Mutating a minibinder against an Acinetobacter DUF4265 protein

The binder covers a broad, strand-rich surface of its target, a DUF4265 domain-containing protein from Acinetobacter. The starting design has 78 residues and spans this surface with three helices, a short strand and connecting loops. All structures and changes in binding here come from computation, not experiment.

Target: MNINNEIKTITSHYCGDLAEVELVLIPYYDFNGVLSQEQIWAEMIAPDKYLIKSIPVYATNIAFGDLLQVERLSDGLLYFDDLLKTSENSTIRIVFFNFVEENVNRILNGIQELGCEWVGFEGGSYYSINVDKNIQYSKIKSYLDQNSQIIDYAESCISDKHIKDLTPPIS

Starting binder: MSISEESEEIKRIRREIRELAERGEADDVYKAPPADELEFPDTNESLQLSEEEIAALRAEGRLFDAVLARLMELARRQ

Computed backbone of the complex, before any changes:
């Protein structure tokens, strides 16, 4: 019997503290509409309540720091049940369709300088970006739009706070 | 887009996955490795597209999806 849900220790994204994390399975539909599951590291905060501790790569409508209701099934694995509380972070996925290493490095550095963190395979064409709730969303979106000849992007999760960042002030 | 607006779809998906797991068929649903365990092609073998391909995909609003689909295909081969 391969009942495996690994417990791992990682540095906490928010404050650099160590956290014990387990994999949670979160469903998504791939580009062909085929049901799939992403394995995402999460920290148990209370029984059946888990805080997402890695940036979602494929799953949509979730972000780093979201609090989830989770269920352990008879196979021993942890399955997504419901979203309990949003972190108000957002997730943006980017692809480099016109790869030049200097341009990839420049754009990733620019994203980091705006305060965003990202995951992806080193030297690859695909990255998932976490936009922390305290970052002004118009800044990252404008930056990505300015580079549309090199990248394309999809907003897999936009928090209510970040939607408000895009709304002009009422005069 | 809030997660609550997709709540009924997620509940349906959860029921489907629960039934598969209880039948011992959970492996019928692909499980993507966590991001820190993925092996993707490096940029030296990048997913470059011709300008004609890019223009066609962009005109259809499908450029992001096309690149992502290729990446997912390559990832599953590993």
């Amino acid at each position: 019997m391969n009942i495996n849900n690994e417990i791992k220790t990682i540095t906490s994204h928010y404050c650099g503290d160590l956290a014990e994390v387990e994999l949670v399975l979160i469903p998504y539909y791939d580009f062909n509409g085929v049901l799939s599951q992403e394995q995402i590291w999460a920290e148990m905060i209370a029984p059946d309540k888990y805080l997402i501790k890695s940036i979602p790569v494929y799953a949509t409508n979730i972000a780093f720091g979201d609090l989830l209701q989770v269920e352990r099934l008879s196979d021993g694995l942890l399955y997504f049940d419901d979203l309990l509380k949003t972190s108000e972070n957002s997730t943006i996925r980017i692809v480099f369709f016109n790869f030049v290493e200097e341009n990839v490095n420049r754009i990733l550095n620019g994203i980091q300088e705006l305060g965003c963190e990202w995951v992806g395979f080193e030297g690859g064409s695909y990255y998932s970006i976490n936009v922390d709730k305290n970052i002004q969303y118009s800044k990252i979106k404008s930056y990505l739009d300015q580079n549309s000849q090199i990248i394309d992007y999809a907003e897999s999760c936009i928090s209510d706070k970040h939607i408000k960042d895009l709304t002009p002030p009422i005069s | 887009m809030s997660i609550s607006e997709e709540s009924e779809e997620i509940k349906r998906i959860r029921r489907e996955i629960r039934e598969l797991a209880e039948r011992g068929e959970a492996d019928d649903v692909y499980k993507a490795p966590p991001a820190d365990e993925l092996e993707f092609p490096d940029t030296n073998e990048s997913l470059q597209l011709s300008e004609e391909e890019i223009a066609a995909l962009r005109a259809e609003g499908r450029l992001f999806d096309a690149v992502l689909a290729r990446l997912m295909e390559l990832a599953r081969r590993q």

Mutations always name binder residues, and the partners they touch belong to the target. Each mutant is built on and compared with the current lead, initially the starting design.

1. Is the R14Q, P34L, R76Q mutant a predicted improvement? Result: No, it is on par, and the lead stays. In helix 1, Q14 trades a salt bridge with target D81 for packing on Y79. Loop residue L34 gives up proline's contacts with target L23 and W41, while position 76 makes no lasting contact either way. The pose shifts, and new contacts along helix 1 may offset the losses.

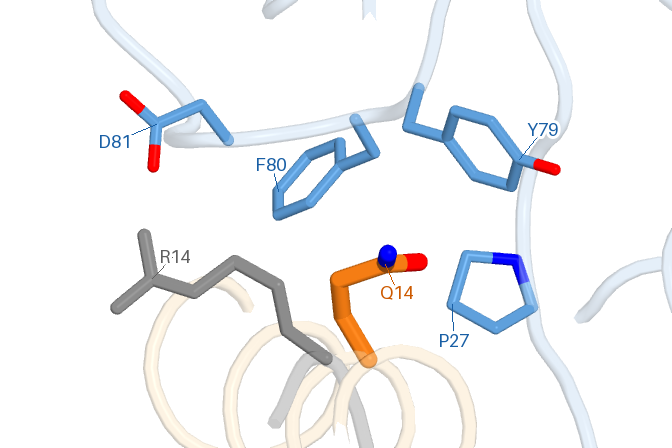
R14Q beside target Y79, F80 and D81, with the old side chain gray, the new one orange and target residues blue. Only one of the repeated predictions is pictured each time, with dashes for its possible hydrogen bonds; the discussion ignores those that don't recur across predictions.

2. Is I10L, D42L, N44R an upgrade? Result: Yes, a predicted upgrade, and it becomes the current lead. In helix 1, isoleucine only grazes target F80, whereas leucine packs against F80 and N61, perhaps because it branches farther from the backbone. In the loop, L42 brushes target F121 and R44 reaches G123. No single mutation can take the credit.

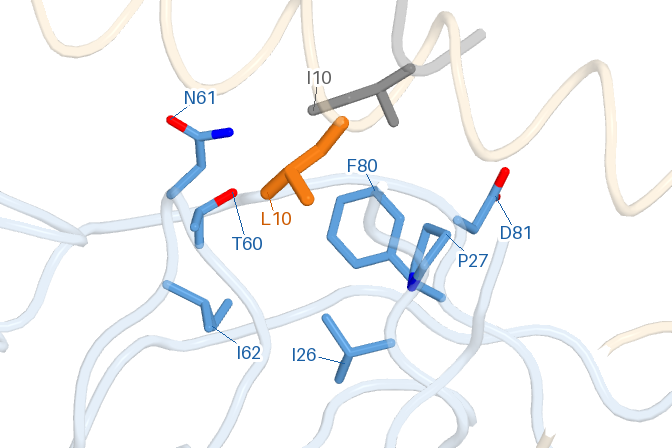
I10L near target P27, N61 and F80.

3. How do I13M, P34Y and P41V alter recognition of the target? Result: Predicted recognition worsens. M13 in helix 1 adds target L35 to its partners, and position 41 stays out of contact. Y34, however, loses proline's packing on target L23, Q39 and W41, and neighbouring hydrogen bonds to Q39 and W41 vanish, suggesting a disturbed loop.

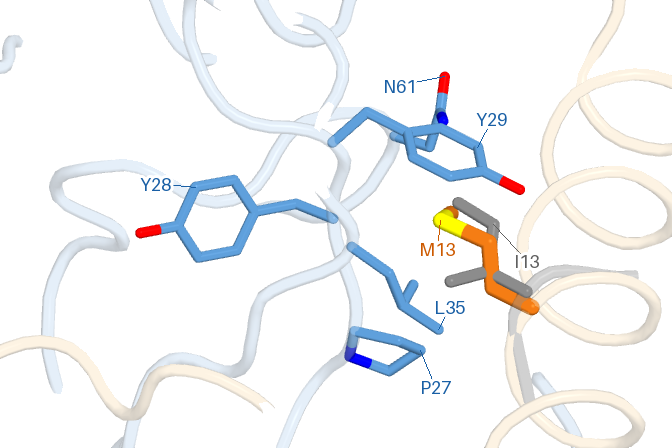
I13M among target P27, Y28, Y29 and L35.

4. Does the binder bind worse after S7Y, P34I and R44Y? Result: Yes, in the prediction it does. Y7 in helix 1 gains packing on target N61 but forfeits serine's hydrogen bond to D82. I34 misses target W41, and Y44 loses G123. As with both earlier replacements of P34, binder A32 drops a backbone bond to target Q39.

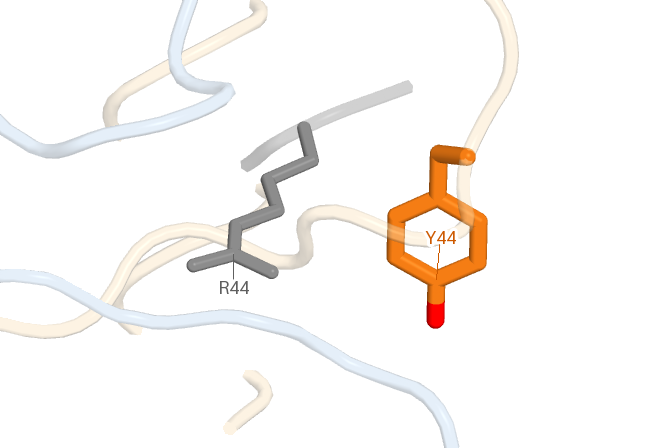
R44Y with the old binder laid onto the new pose, and no target residue close enough to draw.

5. Does L10M sacrifice binding strength? Result: Yes, predicted strength falls. Methionine keeps target N61 and F80 and adds P27, so local contacts do not explain the decline. Farther away, binder L47 and L49 lose their backbone hydrogen bonds to target N98, which may matter more.

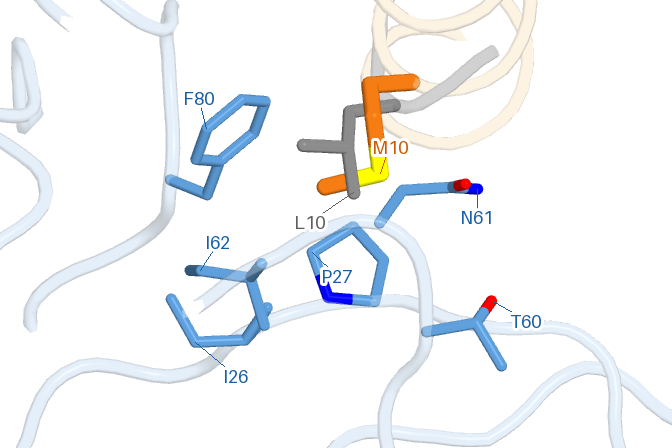
L10M beside target P27, N61 and F80.

6. Does M1L, A35L, L49R improve on the current lead? Result: No, it is a large predicted step backward. Position 1 remains peripheral, and loop residue L35 gains packing on target T9, V57 and V119 to F121. But R49 loses leucine's packing on target F97 and its backbone bond to N98. A charged side chain may suit that aromatic patch poorly.

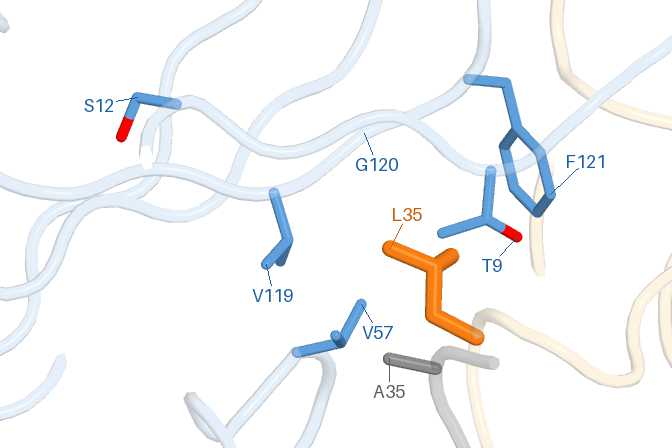
A35L near target T9, V57, V119 and F121.

7. Would E39P count as an upgrade? Result: Yes, the prediction improves, and this mutant is the new lead. Glutamate has no stable partner, whereas proline packs on target V57 and hydrogen-bonds through its backbone to Y58. Its ring probably holds the loop in a suitable shape. The binder's S2 also gains a backbone bond to target D160.

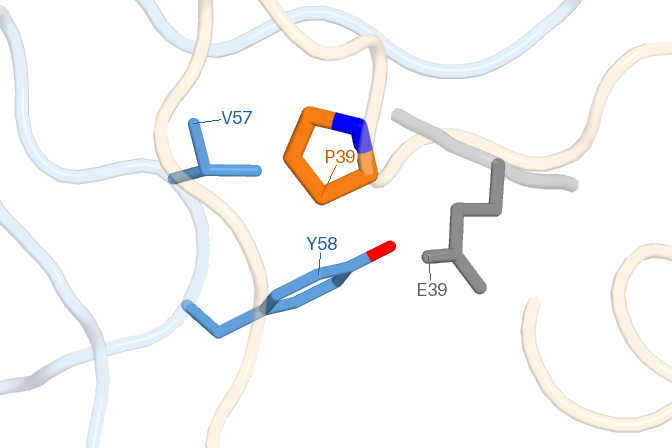
E39P by target V57 and Y58, with the old binder laid onto the new pose.

8. What do K11Y, I17V and L63K do to recognition? Result: It worsens sharply in the model. In helix 1, Y11 replaces a salt bridge to target D82 with hydrogen bonds and packing, while V17 keeps L35 and Q37 and adds Y79. In helix 3, K63 loses target F97 and scarcely reaches D152. The lost charge pair and lost hydrophobic contact are both plausible causes.

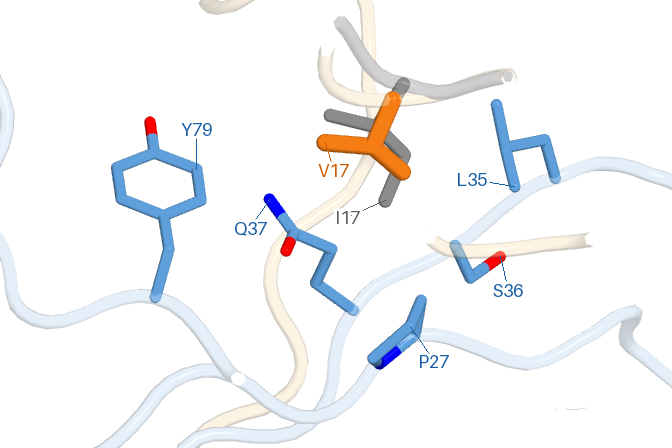
I17V near target L35, Q37 and Y79.

9. Is the R14Y, R18K, V67L mutant a worse binder than the current lead? Result: Yes, it is predicted to bind far worse. Y14 hydrogen-bonds to target E71 and packs on Y79, but surrenders arginine's salt bridge and hydrogen bond with D81. K18 preserves the salt bridge to target E71, and L67 in helix 3 adds F97 to V95. Binder L38 also leaves target I3 and I7.

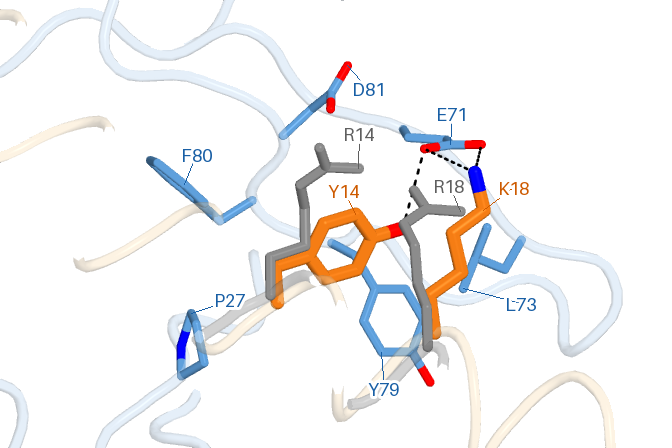
R14Y and R18K near target E71, Y79 and D81.

10. Do R14Y, P33M and P39K cost binding strength? Result: Yes, the predicted loss is large. Y14 again gives up the salt bridge to target D81, and loop position 33 remains marginal. K39 loses proline's hold on target V57 and Y58, undoing the contacts gained in mutant 7. Tyrosine 14 now features in two poor mutants, though never alone.

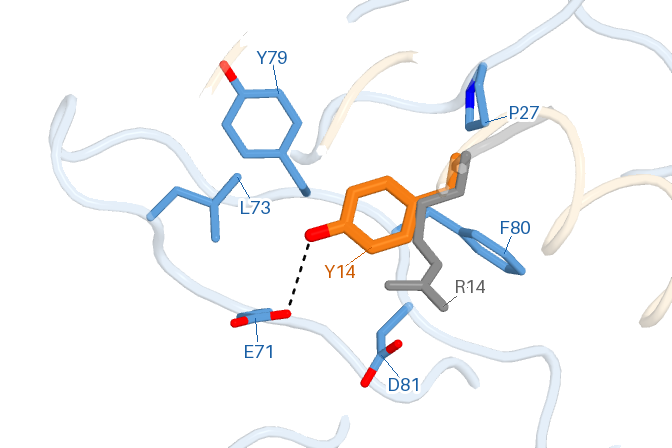
R14Y beside target E71, Y79, F80 and D81.

11. Is the A35G, D36E, S46E mutant an improvement? Result: No, it is a major step backward in the model. All three mutations lie in loops. E36 keeps aspartate's charge but loses target Y14 and W41, suggesting that length matters here. E46 retains target F99 but drops a hydrogen bond to N98. G35, like alanine, hardly meets target V57 and may loosen the loop.

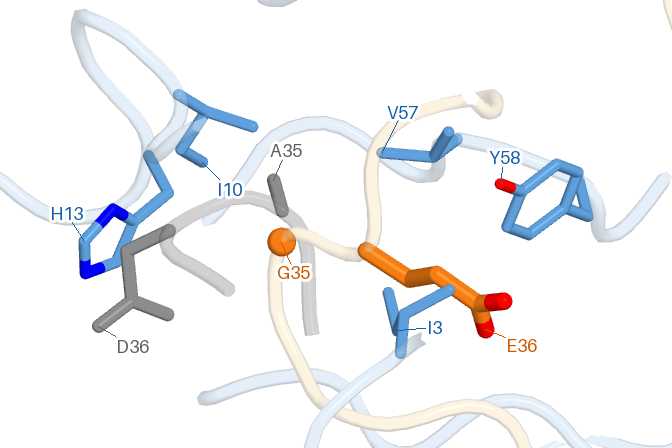
D36E and A35G near target I10, H13 and V57, with the old binder laid onto the new pose.

12. Is S2A, L38I, L68I an upgrade? Result: No, a steep predicted downgrade. A2 loses the backbone bond to target D160. I38 moves from target I3 and I7 to V57, while binder P39 loses V57 and Y58, hinting that the altered branching disrupts the loop. In helix 3, I68 keeps target F31 and Y126 and adds V95.

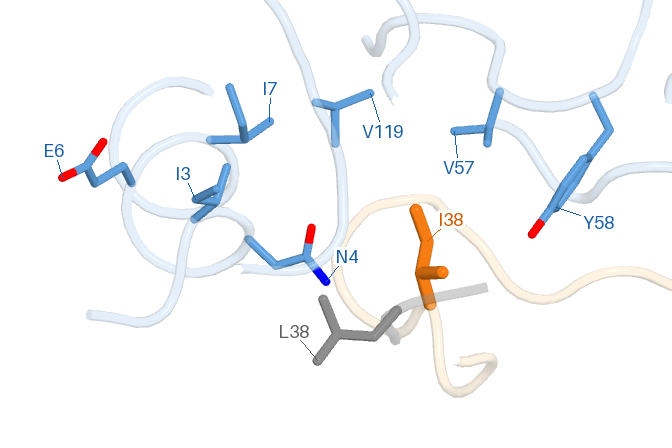
L38I among target I3, I7, V57 and Y58.

13. How does Y30R change the way the binder recognises the target? Result: Predicted recognition becomes much worse. On the binder's strand, arginine keeps the backbone pairing with target Q37, extends it to L35 and forms a salt bridge with D30. Yet binder K31, A32 and P34 lose contacts with target L25, Q39 and W41, respectively. Gains at one end of the strand may come at the other's expense.

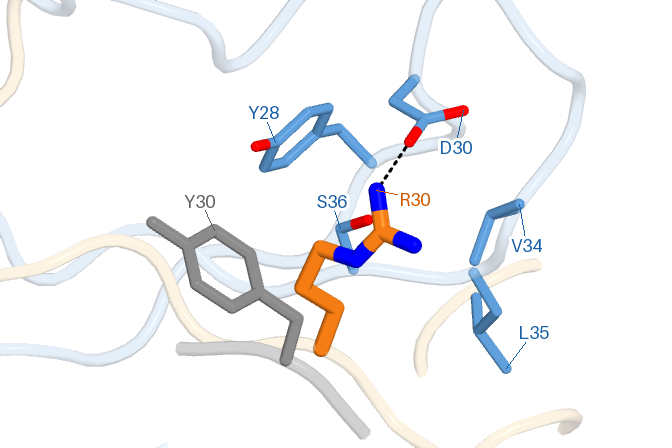
Y30R near target D30, L35 and S36.

14. Does L71F make this a worse binder? Result: Yes, far worse by prediction. In helix 3, phenylalanine keeps target S125 but exchanges V95 for F121 and Y126. Distant contacts with target I3, I158 and D160 disappear, so the larger ring may change how the whole binder sits.

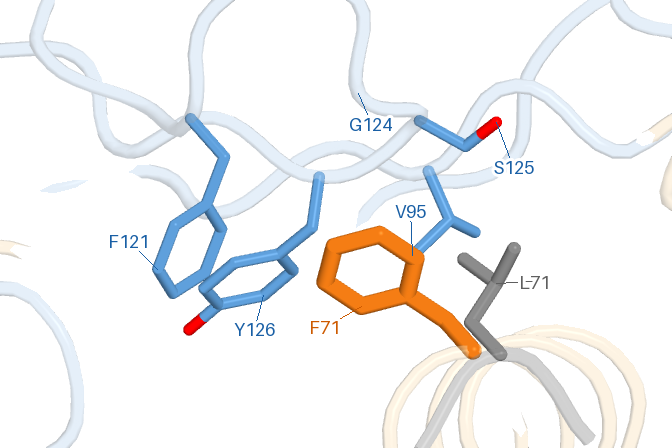
L71F among target V95, F121, S125 and Y126.

15. Do D28R, Y30R and A32V sacrifice strength? Result: No, predicted strength improves, and all three enter the current lead. Loop residue R28 only skims target L35. R30 again pairs with target L35 and Q37, now without the D30 salt bridge. V32 keeps its backbone bonds to target Q37 and Q39 and adds packing on Y58. Valine favors strands and may steady this one. Since Y30R alone fares badly, the gain seems to depend on one or both of its companions.

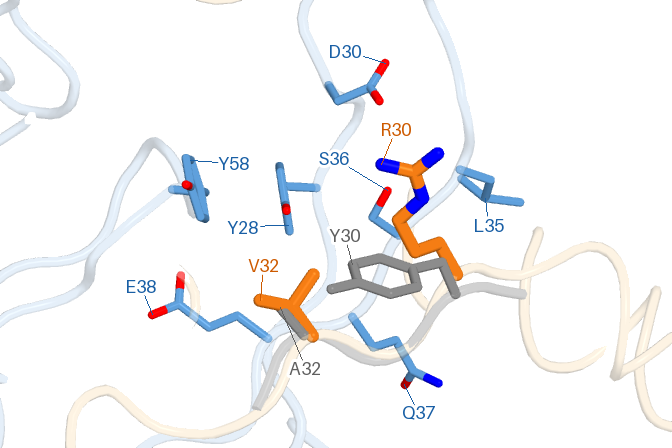
A32V and Y30R along target L35 to E38, with Y58 nearby.

16. Is E9M, P33F, D65L an improvement over the current lead? Result: No, it is predicted to fall far behind. F33 gains packing on target L23 and Q39, but M9 in helix 1 slips from N61 and L65 in helix 3 from F31. Binder R30 also loses its backbone bond to target L35. Greater hydrophobicity does not ensure a better fit.

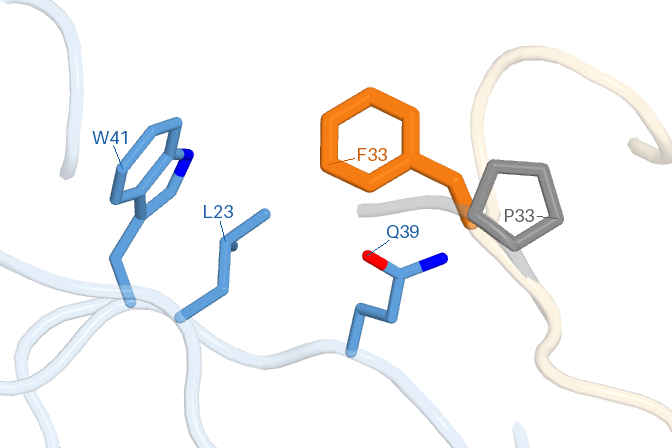
P33F near target L23, Q39 and W41.

17. Is I13M, R14E, P41V an upgrade? Result: No, a predicted downgrade. M13 again adds target L35. E14 keeps target Y79 and adds F80, but puts negative charge on a side of the target bearing E71 and D81. V41 loses proline's packing on target Y126, and the binder's strand sheds contacts with S36, E38 and Q39. The causes cannot be separated.

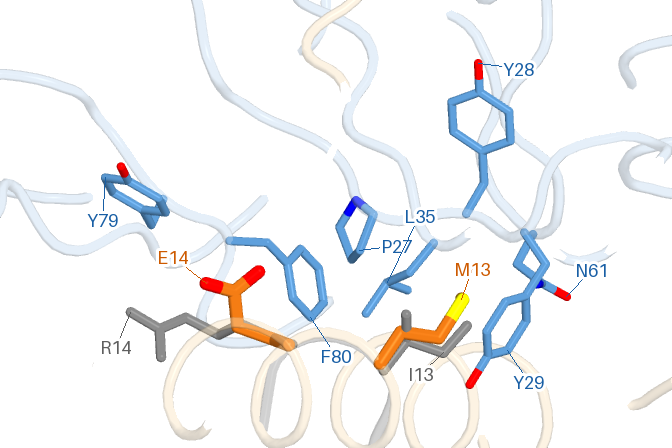
I13M and R14E near target P27, L35, Y79 and F80.

The best design is mutant 15, carrying I10L, D28R, Y30R, A32V, E39P, D42L and N44R. It is predicted to bind far better than the starting design, with a confidently modelled interface.

Final binder: MSISEESEELKRIRREIRELAERGEADRVRKVPPADELPFPLTRESLQLSEEEIAALRAEGRLFDAVLARLMELARRQ

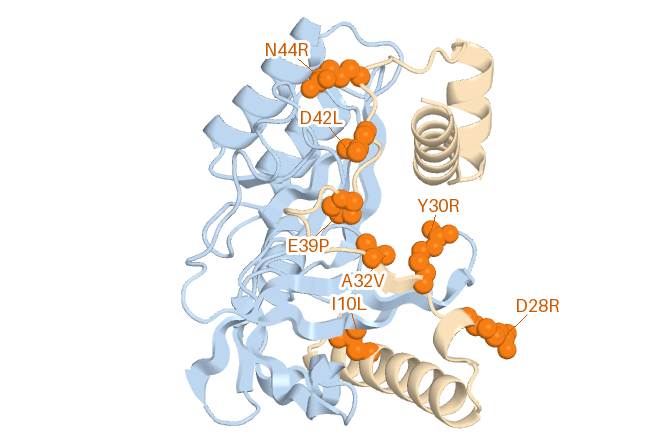
The final complex, with the target pale blue, the binder pale orange and side chains that differ from the start as orange spheres.

What does this target want from a binder? Along helix 1, the predictions favor aliphatic L10, I13 and I17 over the target's P27, L35 and F80 surface, with S7 and K11 meeting target D82 and R18 meeting E71. They favor a strand paired with target L35, Q37 and Q39, carrying R30 in the company of R28 and V32. In the following loop, they favor P34 and the short acidic D36 at target W41, and P39 at V57 and Y58. Hydrophobic L49, I54 and L63 cover target F97, while F64, never mutated here, lies against V95 and D152 to A154.

The predictions argue against methionine at binder position 10, phenylalanine at 71 and Y30R alone. Less certainly, since other mutations accompany them, they discourage tyrosine or glutamate at 14, positive charges at 49 and 63, and replacing the loop prolines. Above all, they disfavor gaining local contacts while losing backbone hydrogen bonds elsewhere.